The target was the cell division protein ZapB from Bacteroidaceae.

Target sequence: MTDEEKRIMKTFEARVRQFLLQYSELQKENADLYTELEEKEAEIDRLRKEVSQSKNDYANLKLAKMIEISDSDMKEAKLKISRLVREVDKCIGLLSLEQQ

Starting minibinder sequence: SEKLRIVLAMMKADFQEFKPEKAKARQEQQEITADIKAVSAVKADTDEEKDRKWQALLGLRRALRRSHMESQDIPLEALKKLESRLSSYLA

In silico complex, binder last:
């Protein structure tokens, strides 16, 4: 093998070695970017779960409010009946006094 | 020189050895990409359907990235073999 052929092959080897270093660096950068994407996907998944929980909490609160209103309506009806009973008692009492 | 031609032939043969493995990785990645496109096209109206679609896409995207990262080692191994043969030839 001539001296010139040897020099050319050594230059080629050096360029291959340089390319290997650049390839490894790009591979590392790509791995870092994929890690960042995974972190962002995890954050999105966490936020989606928070939204779902907030929707459920709102639905439960709305249901509890409806039950409270219904219970309030029943209590109001009981109060009206109690007043009517007292009014009737008053009427009976007044009738008793007139006979005297 | 004849010795140089033999070394170059050996390096070409090494490259051909990695070629089927690279093709298999490419096919796998194409299949996952097609699955992502198919799932993306599915209409999801309810919150439950939307969540199932999201989870499916998440799994497929992660599988694609994993396949891609693993397949990057194929050309790296070929290049390392090439450099090793050059170093031995020049020694």
């Amino acid at each position: 093998m001539t001296d010139e052929e040897k020099r050319i092959m050594k230059t080629f080897e050096a360029r291959v070695r340089q390319f290997l270093l650049q390839y490894s660096e790009l591979q590392k950068e790509n791995a870092d970017l994929y890690t960042e994407l995974e972190e962002k996907e995890a954050e999105i998944d966490r936020l989606r779960k928070e939204v779902s929980q907030s929707k459920n909490d709102y639905a439960n609160l709305k249901l509890a409010k409806m039950i409270e209103i219904s219970d309030s309506d029943m209590k109001e009806a009981k109060l009206k009946i109690s007043r009517l009973v007292r009014e009737v008692d008053k009427c009976i009492g007044l009738l008793s006094l007139e006979q005297q | 020189s004849e010795k140089l031609r033999i070394v170059l032939a050996m390096m070409k043969a090494d490259f051909q050895e990695f070629k089927p493995e690279k093709a298999k990785a490419r096919q796998e990645q194409q299949e996952i990409t097609a699955d992502i496109k198919a799932v993306s096209a599915v209409k999801a109206d309810t919150d439950e359907e939307k969540d199932r679609k999201w989870q499916a896409l998440l799994g497929l995207r992660r599988a694609l990235r994993r396949s891609h990262m693993e397949s990057q080692d194929i050309p790296l191994e070929a290049l390392k073999k090439l450099e090793s043969r050059l170093s031995s030839y020049l020694a």

All structures and all changes in binding described here were predicted, not measured.

The first variant, p.Arg65Tyr + p.Pro75His, ranked far lower than the starting design, which served as the reference until a variant bettered it. In the binder's second helix, Arg65 had lain against the target's Tyr34 and Leu37 and formed a salt bridge with its Glu41, while Pro75 had rested on target Tyr23. The variant could not be placed reliably on ZapB, so its new contacts were unknown.

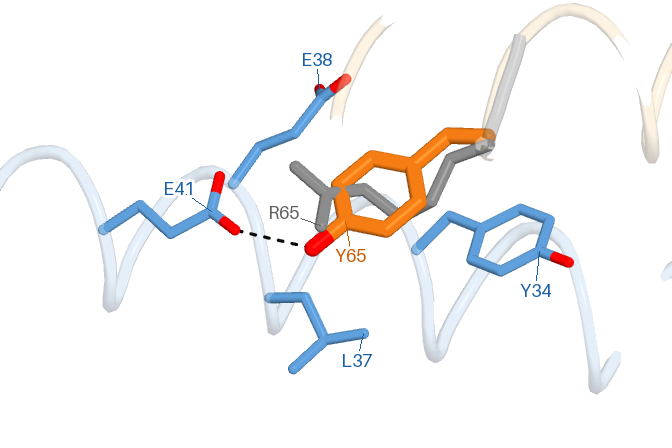
The p.Arg65Tyr swap beside target Tyr34, Leu37, Glu38 and Glu41, with the old side chain in gray, the new one in orange and target residues in blue. Each close-up shows one of several predicted models, with close polar atoms joined by dashes; a bond that most other predictions lack is treated as absent in the text.

With p.Leu4Ile + p.Arg65Met, predicted binding was greatly reduced. Leu4, in the binder's first helix, had touched target Met9. Methionine at position 65 resembled the greasy stem of arginine but had no charge to offer target Glu41. Again no dependable complex emerged, so the lost salt bridge was only a possible cause.

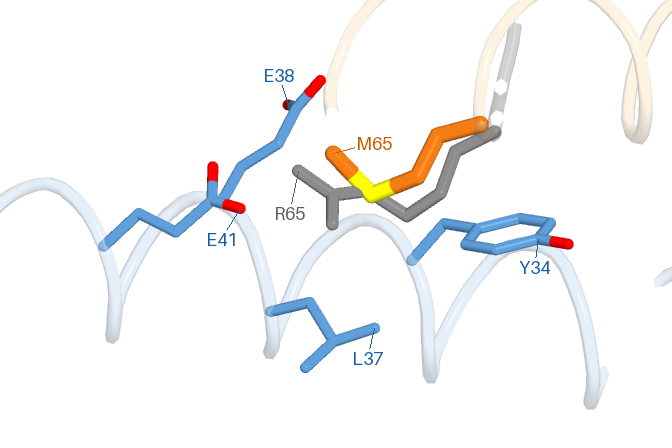
The p.Arg65Met swap near target Tyr34, Leu37, Glu38 and Glu41.

The combination p.Gln55Arg + p.Glu83Phe + p.Leu90His came out behind in the prediction. Binder position 55 exchanged a hydrogen bond to target Asp45 for a positive charge near target Lys49. Phe83 lay across the target's Glu13, Val16, Arg17 and Leu20 but could not keep glutamate's salt bridge to Arg17. His90 retained target Met9 and hydrogen-bonded to Glu13, yet lost leucine's contact with Lys10. Each swap gave something up, and any could have contributed.

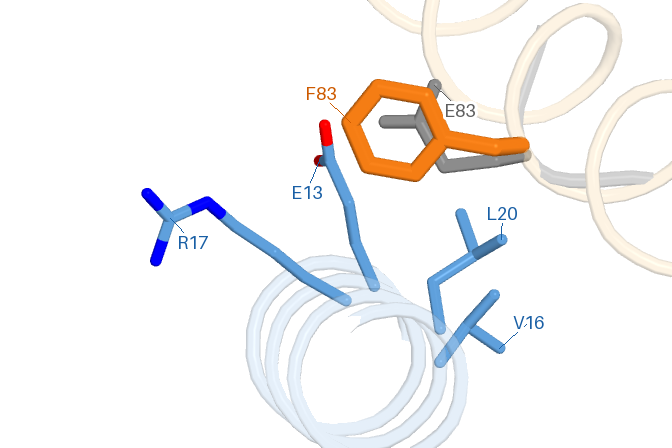
The p.Glu83Phe swap among target Glu13, Val16, Arg17 and Leu20.

Next, p.Asp47Glu + p.Gln72Ala + p.Leu82Asp was predicted to impair binding. Glu47 lost aspartate's salt bridge to target Lys55, whereas Ala72 kept the backbone hydrogen bond to target Tyr23. Asp82 no longer rested on target Val16, a nonpolar partner ill suited to a charged group. The binder's first helix gained contacts, but its Leu76, Leu79 and Glu83 lost some, suggesting that the fit had shifted.

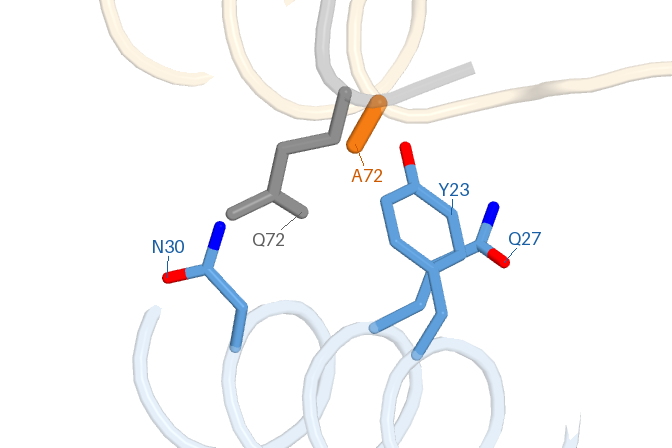
The p.Gln72Ala swap near target Tyr23, Gln27 and Asn30.

The variant p.Arg61Met + p.Arg65Pro ranked far worse. Binder Arg61 had only grazed target Glu41, whereas Arg65 had paired with it. These swaps removed both charges and put proline, which lacks a backbone hydrogen-bond donor, inside a helix. Either effect might explain why no trustworthy binding arrangement was found.

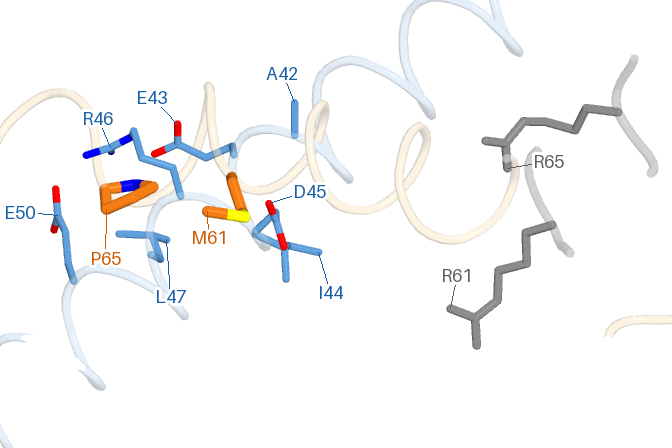
The p.Arg61Met + p.Arg65Pro variant overlaid on the reference's pose, with target Ala42, Glu43, Ile44, Asp45, Arg46, Leu47 and Glu50.

For p.Arg61Lys + p.Arg65Tyr, the prediction fell far below the reference. Lys61 formed a salt bridge with target Glu41, and Tyr65 hydrogen-bonded to that glutamate while touching target Tyr34, Leu37 and Glu38. However, binder Arg62 lost its own bridge to Glu41, and binder Lys50 and His68 lost their hydrogen bonds to target Arg48 and Tyr34. Arginine at position 65 seemed hard to replace, perhaps because it combined a long nonpolar stem with a positive tip.

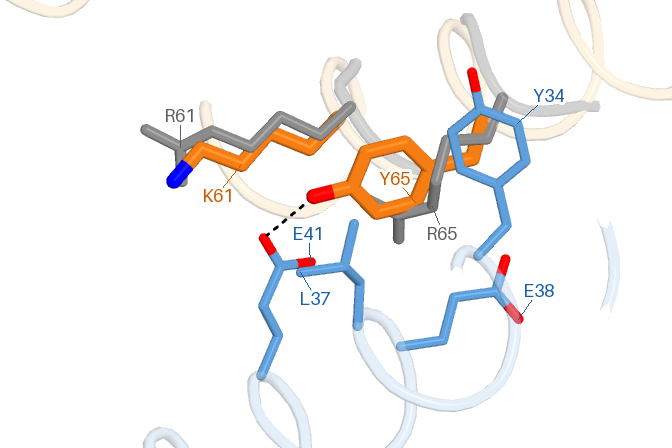
The p.Arg61Lys + p.Arg65Tyr swaps beside target Tyr34, Leu37, Glu38 and Glu41.

Predicted binding was reduced by p.Leu58Ile + p.Leu90Lys. In the binder's second helix, the differently branched Ile58 hardly reached target Glu41, against which leucine had sat. Near the end of that helix, Lys90 gained a salt bridge to target Glu13 but left Met9 and Lys10. Binder Glu83 also drew away from target Val16. The new charge pair apparently did not make up for the lost packing.

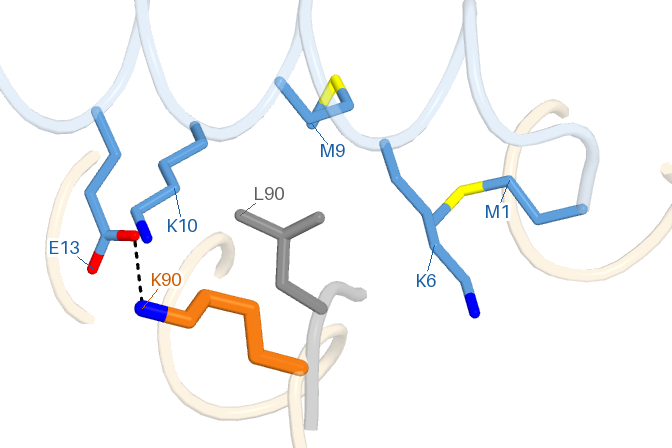
The p.Leu90Lys swap near target Met1, Lys6, Met9, Lys10 and Glu13.

The swaps p.Val42Ile + p.Trp54Phe + p.Ser87Glu left predicted binding essentially unchanged. Binder position 42, in a loop, made no lasting target contact, and position 87 only brushed target Glu13 before and after. Phe54 lost tryptophan's hydrogen bond to target Asp45 but lay against that residue, Ile44 and Arg48, suggesting that a smaller ring could serve here.

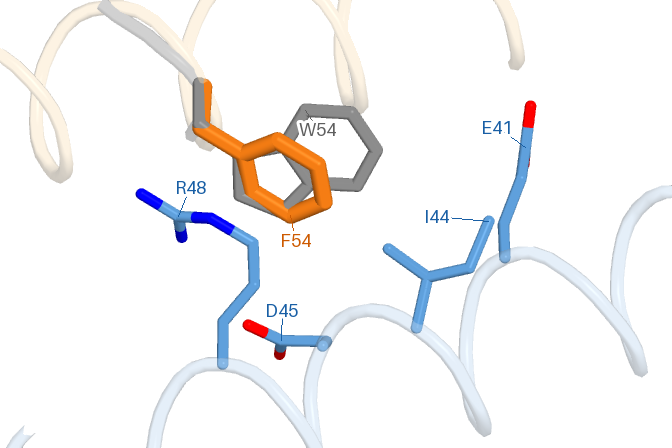
The p.Trp54Phe swap beside target Glu41, Ile44, Asp45 and Arg48.

The pair p.Val7Phe + p.Trp54Phe was predicted to improve binding and became the reference. In the binder's first helix, Val7 had made no stable target contact, but the larger Phe7 reached target Met9, whose flexible, sulfur-containing side chain suits an aromatic ring. Phe54 sat as in the preceding variant. Binder Asp51 also gained a salt bridge to target Arg48, and binder Glu83 settled against target Arg17. The comparison pointed toward Phe7, although neither swap was tested alone.

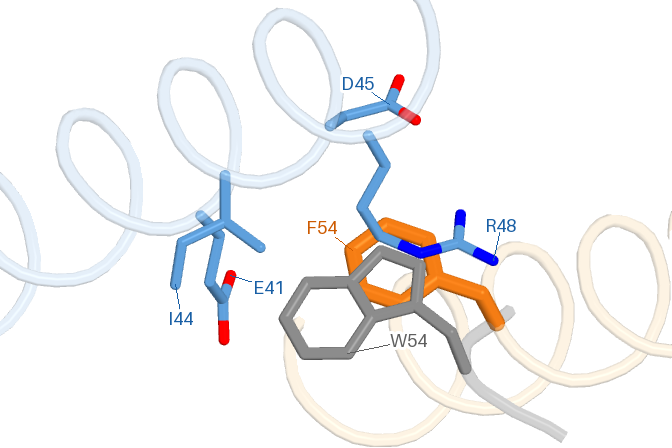
The p.Trp54Phe swap with target Glu41, Ile44, Asp45 and Arg48 around it.

Against this new reference, p.Asp51Glu + p.His68Asp + p.Ser87Arg ranked about level. Like aspartate, Glu51 paired with target Arg48 while lying near the like-charged Asp45. Asp68 preserved the hydrogen bond to target Tyr34 and pressed against it. Arg87 brought a positive charge close to target Arg17, where serine had scarcely touched. Retaining the existing polar links may have kept the balance.

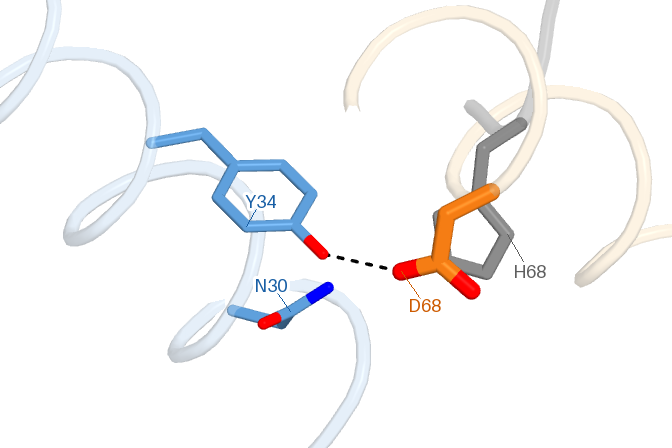
The p.His68Asp swap near target Asn30 and Tyr34.

The variant p.Leu79Tyr + p.Glu83Tyr + p.Leu90Gln ranked lower. Tyr79 kept leucine's partners, target Phe19 and Leu20. Tyr83 spread over the target's Glu13, Val16, Arg17 and Leu20 at the expense of the Arg17 salt bridge. Gln90 hydrogen-bonded to target Glu13 but abandoned Met9 and Lys10. As before, an aromatic residue at binder position 83 accompanied a polar one at 90, so their effects could not be separated.

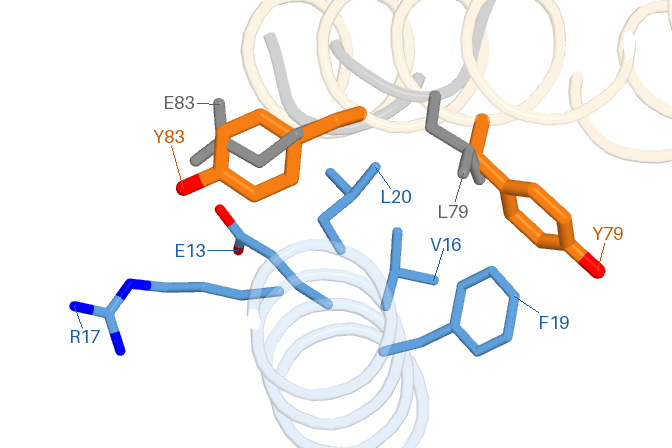
The p.Leu79Tyr + p.Glu83Tyr swaps among target Glu13, Val16, Arg17, Phe19 and Leu20.

With p.Asp51Glu + p.Tyr89Arg, the design came out far behind in the prediction. Glu51 again kept the bridge to target Arg48. Binder Tyr89 had covered target Met1 and Met9, but arginine barely reached Met1, and new contacts from binder Leu4 and Lys80 to target Glu5 and Leu20 did not compensate. Since Glu51 had been tolerated earlier, a charge beside the methionines was the likelier cause.

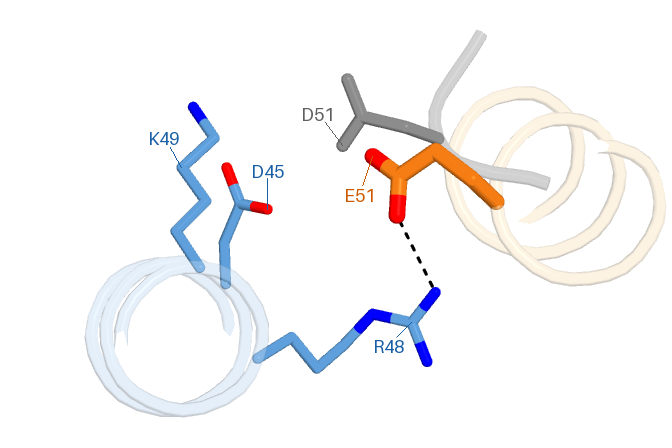
The p.Asp51Glu swap near target Asp45, Arg48 and Lys49.

The set p.Met69Leu + p.Pro75Val + p.Leu76Ile ranked higher and was carried forward as the reference. Leu69 kept methionine's contacts with target Ala31 and Tyr34, adding Asn30 and a backbone hydrogen bond to Gln27. Val75 stayed on target Tyr23, while Ile76 extended from that ring to target Ser24 and Gln27. Binder Gln72 traded its hydrogen bond to Tyr23 for packing. Binder Lys80 met target Leu20 as Glu83 left it, and binder Leu82 lost touch with target Phe12. Closer nonpolar packing and removal of a proline from the helix were both plausible benefits, but no swap was isolated.

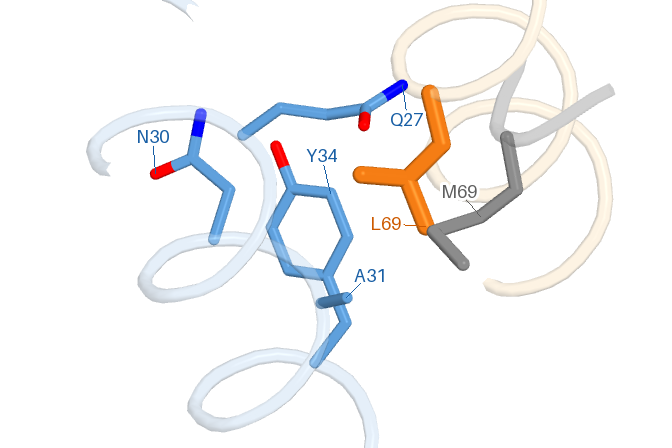
The p.Met69Leu swap beside target Gln27, Asn30, Ala31 and Tyr34.

Predicted binding held steady with p.Lys19Val + p.Ser67Ala + p.Tyr89Val. Binder positions 19 and 67 made no persistent target contact in either form. Val89 kept target Met1 but lost Met9, while binder Leu82 regained target Phe12. A small nonpolar residue thus seemed acceptable at position 89.

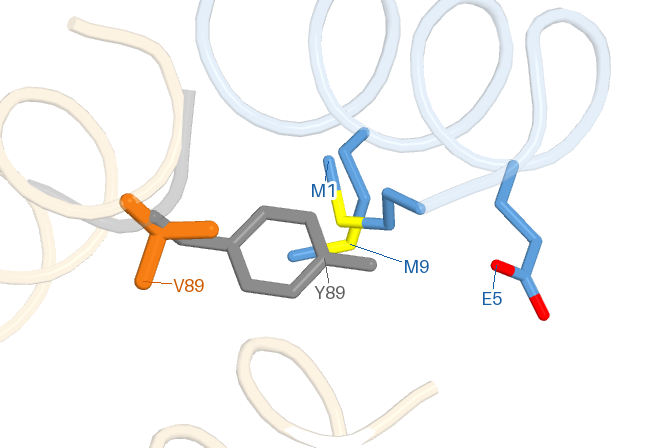
The p.Tyr89Val swap near target Met1, Glu5 and Met9.

The variant p.Leu69Met + p.Asp73Gly + p.Tyr89Leu also ranked alongside the reference. Met69 lay against target Gln27, Asn30, Ala31 and Tyr34 without leucine's backbone hydrogen bond, and Gly73 gave up aspartate's hydrogen bond to Gln27. Leu89 retained both target Met1 and Met9, and binder Ser1 and Leu4 joined it on Met1. The lost hydrogen bonds were apparently either dispensable or offset by this packing.

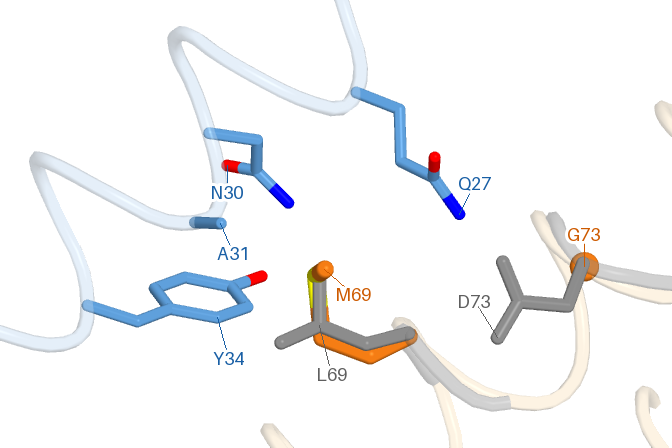
The p.Leu69Met + p.Asp73Gly swaps beside target Gln27, Asn30, Ala31 and Tyr34.

The pair p.Met10Leu + p.Asp47Glu made no appreciable difference to predicted binding. Binder position 10 stayed off the target, and Glu47 only skimmed target Lys55, with which aspartate had paired. This salt bridge at the edge of the interface therefore appeared to matter little.

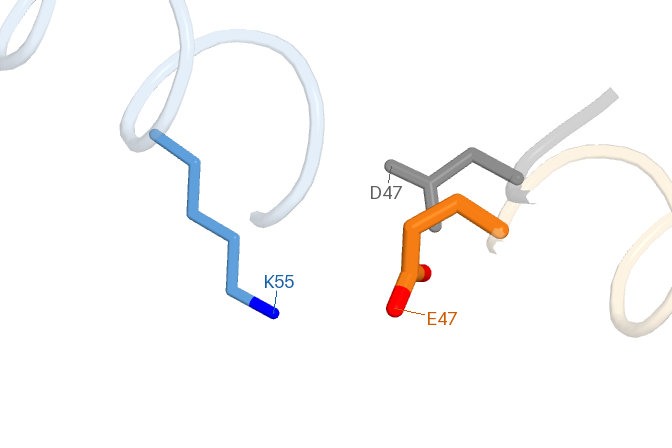
The p.Asp47Glu swap near target Lys55.

Together, p.Gln72Arg + p.Leu79Met + p.Leu90Lys were predicted to impair binding severely. Arg72 kept glutamine's contacts with target Tyr23 and Gln27. Met79 held target Phe19 but exchanged Leu20 for Val16. Lys90 again left target Met9 and Lys10 to pair with Glu13, this time also approaching the positively charged Arg17. Every variant with a polar residue at binder position 90 had fallen behind, though always with other swaps present.

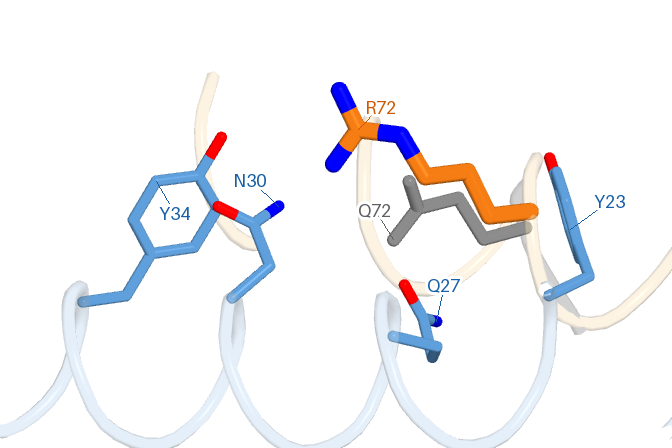
The p.Gln72Arg swap near target Tyr23, Gln27, Asn30 and Tyr34.

With p.His68Asp + p.Tyr89Val, predicted binding was about unchanged. Asp68 hydrogen-bonded to target Asn30 as well as Tyr34, while Val89 made only glancing contact with target Met1 and Met9. Binder Ser1 and Leu4 reached target Met1, and binder Arg65 gained a bridge to target Glu38, but binder Leu69 lost target Asn30. The gains and losses may have cancelled.

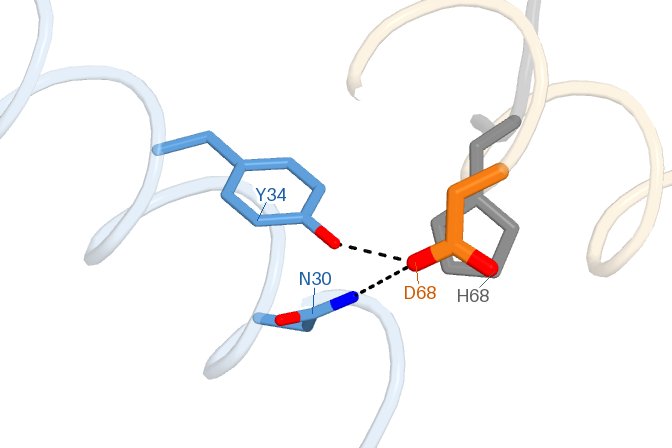
The p.His68Asp swap with target Asn30 and Tyr34.

The best design overall carried p.Val7Phe + p.Trp54Phe + p.Met69Leu + p.Pro75Val + p.Leu76Ile. It ranked far higher than the starting design, and its interface was modelled with confidence.

Final sequence: SEKLRIFLAMMKADFQEFKPEKAKARQEQQEITADIKAVSAVKADTDEEKDRKFQALLGLRRALRRSHLESQDIVIEALKKLESRLSSYLA

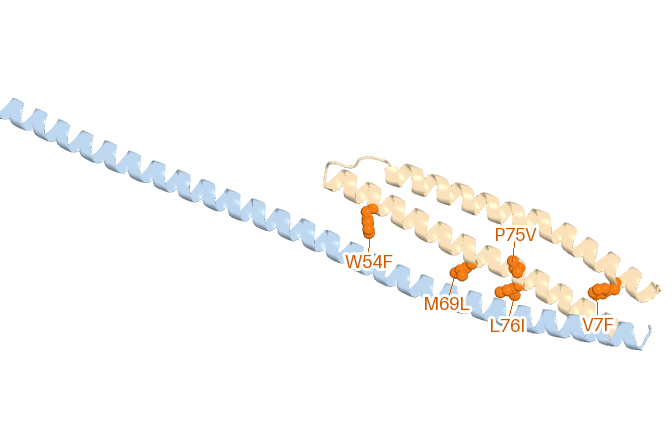
The whole final complex, with the target in pale blue, the binder in pale orange and side chains that differ from the start as orange spheres.

For this target, the predictions favored a long binder helix with nonpolar side chains along the ZapB helix and a few well-placed charges. Around target Met9, they favored Phe7, Leu90 and an uncharged residue at binder position 89, where tyrosine, leucine and valine all served. Binder Leu79, Leu82 and Leu86 covered the stretch from target Phe12 to Leu20, with Glu83 pairing with target Arg17. Further along, Leu69, Val75 and Ile76 as a group suited the surface from target Tyr23 to Tyr34. Binder Arg65 spanned target Tyr34, Leu37 and Glu41, supported by Leu58 and Arg62, and an aromatic ring at position 54 lay on target Ile44 and Arg48.

Although no swap was tested alone, the predictions argued against replacing binder Arg65, putting a polar residue at 90, placing aspartate at 82 or arginine at 89, and possibly trading Glu83 for an aromatic ring. Where a new hydrogen bond or salt bridge came at the expense of packing on target Met9, the design ranked lower.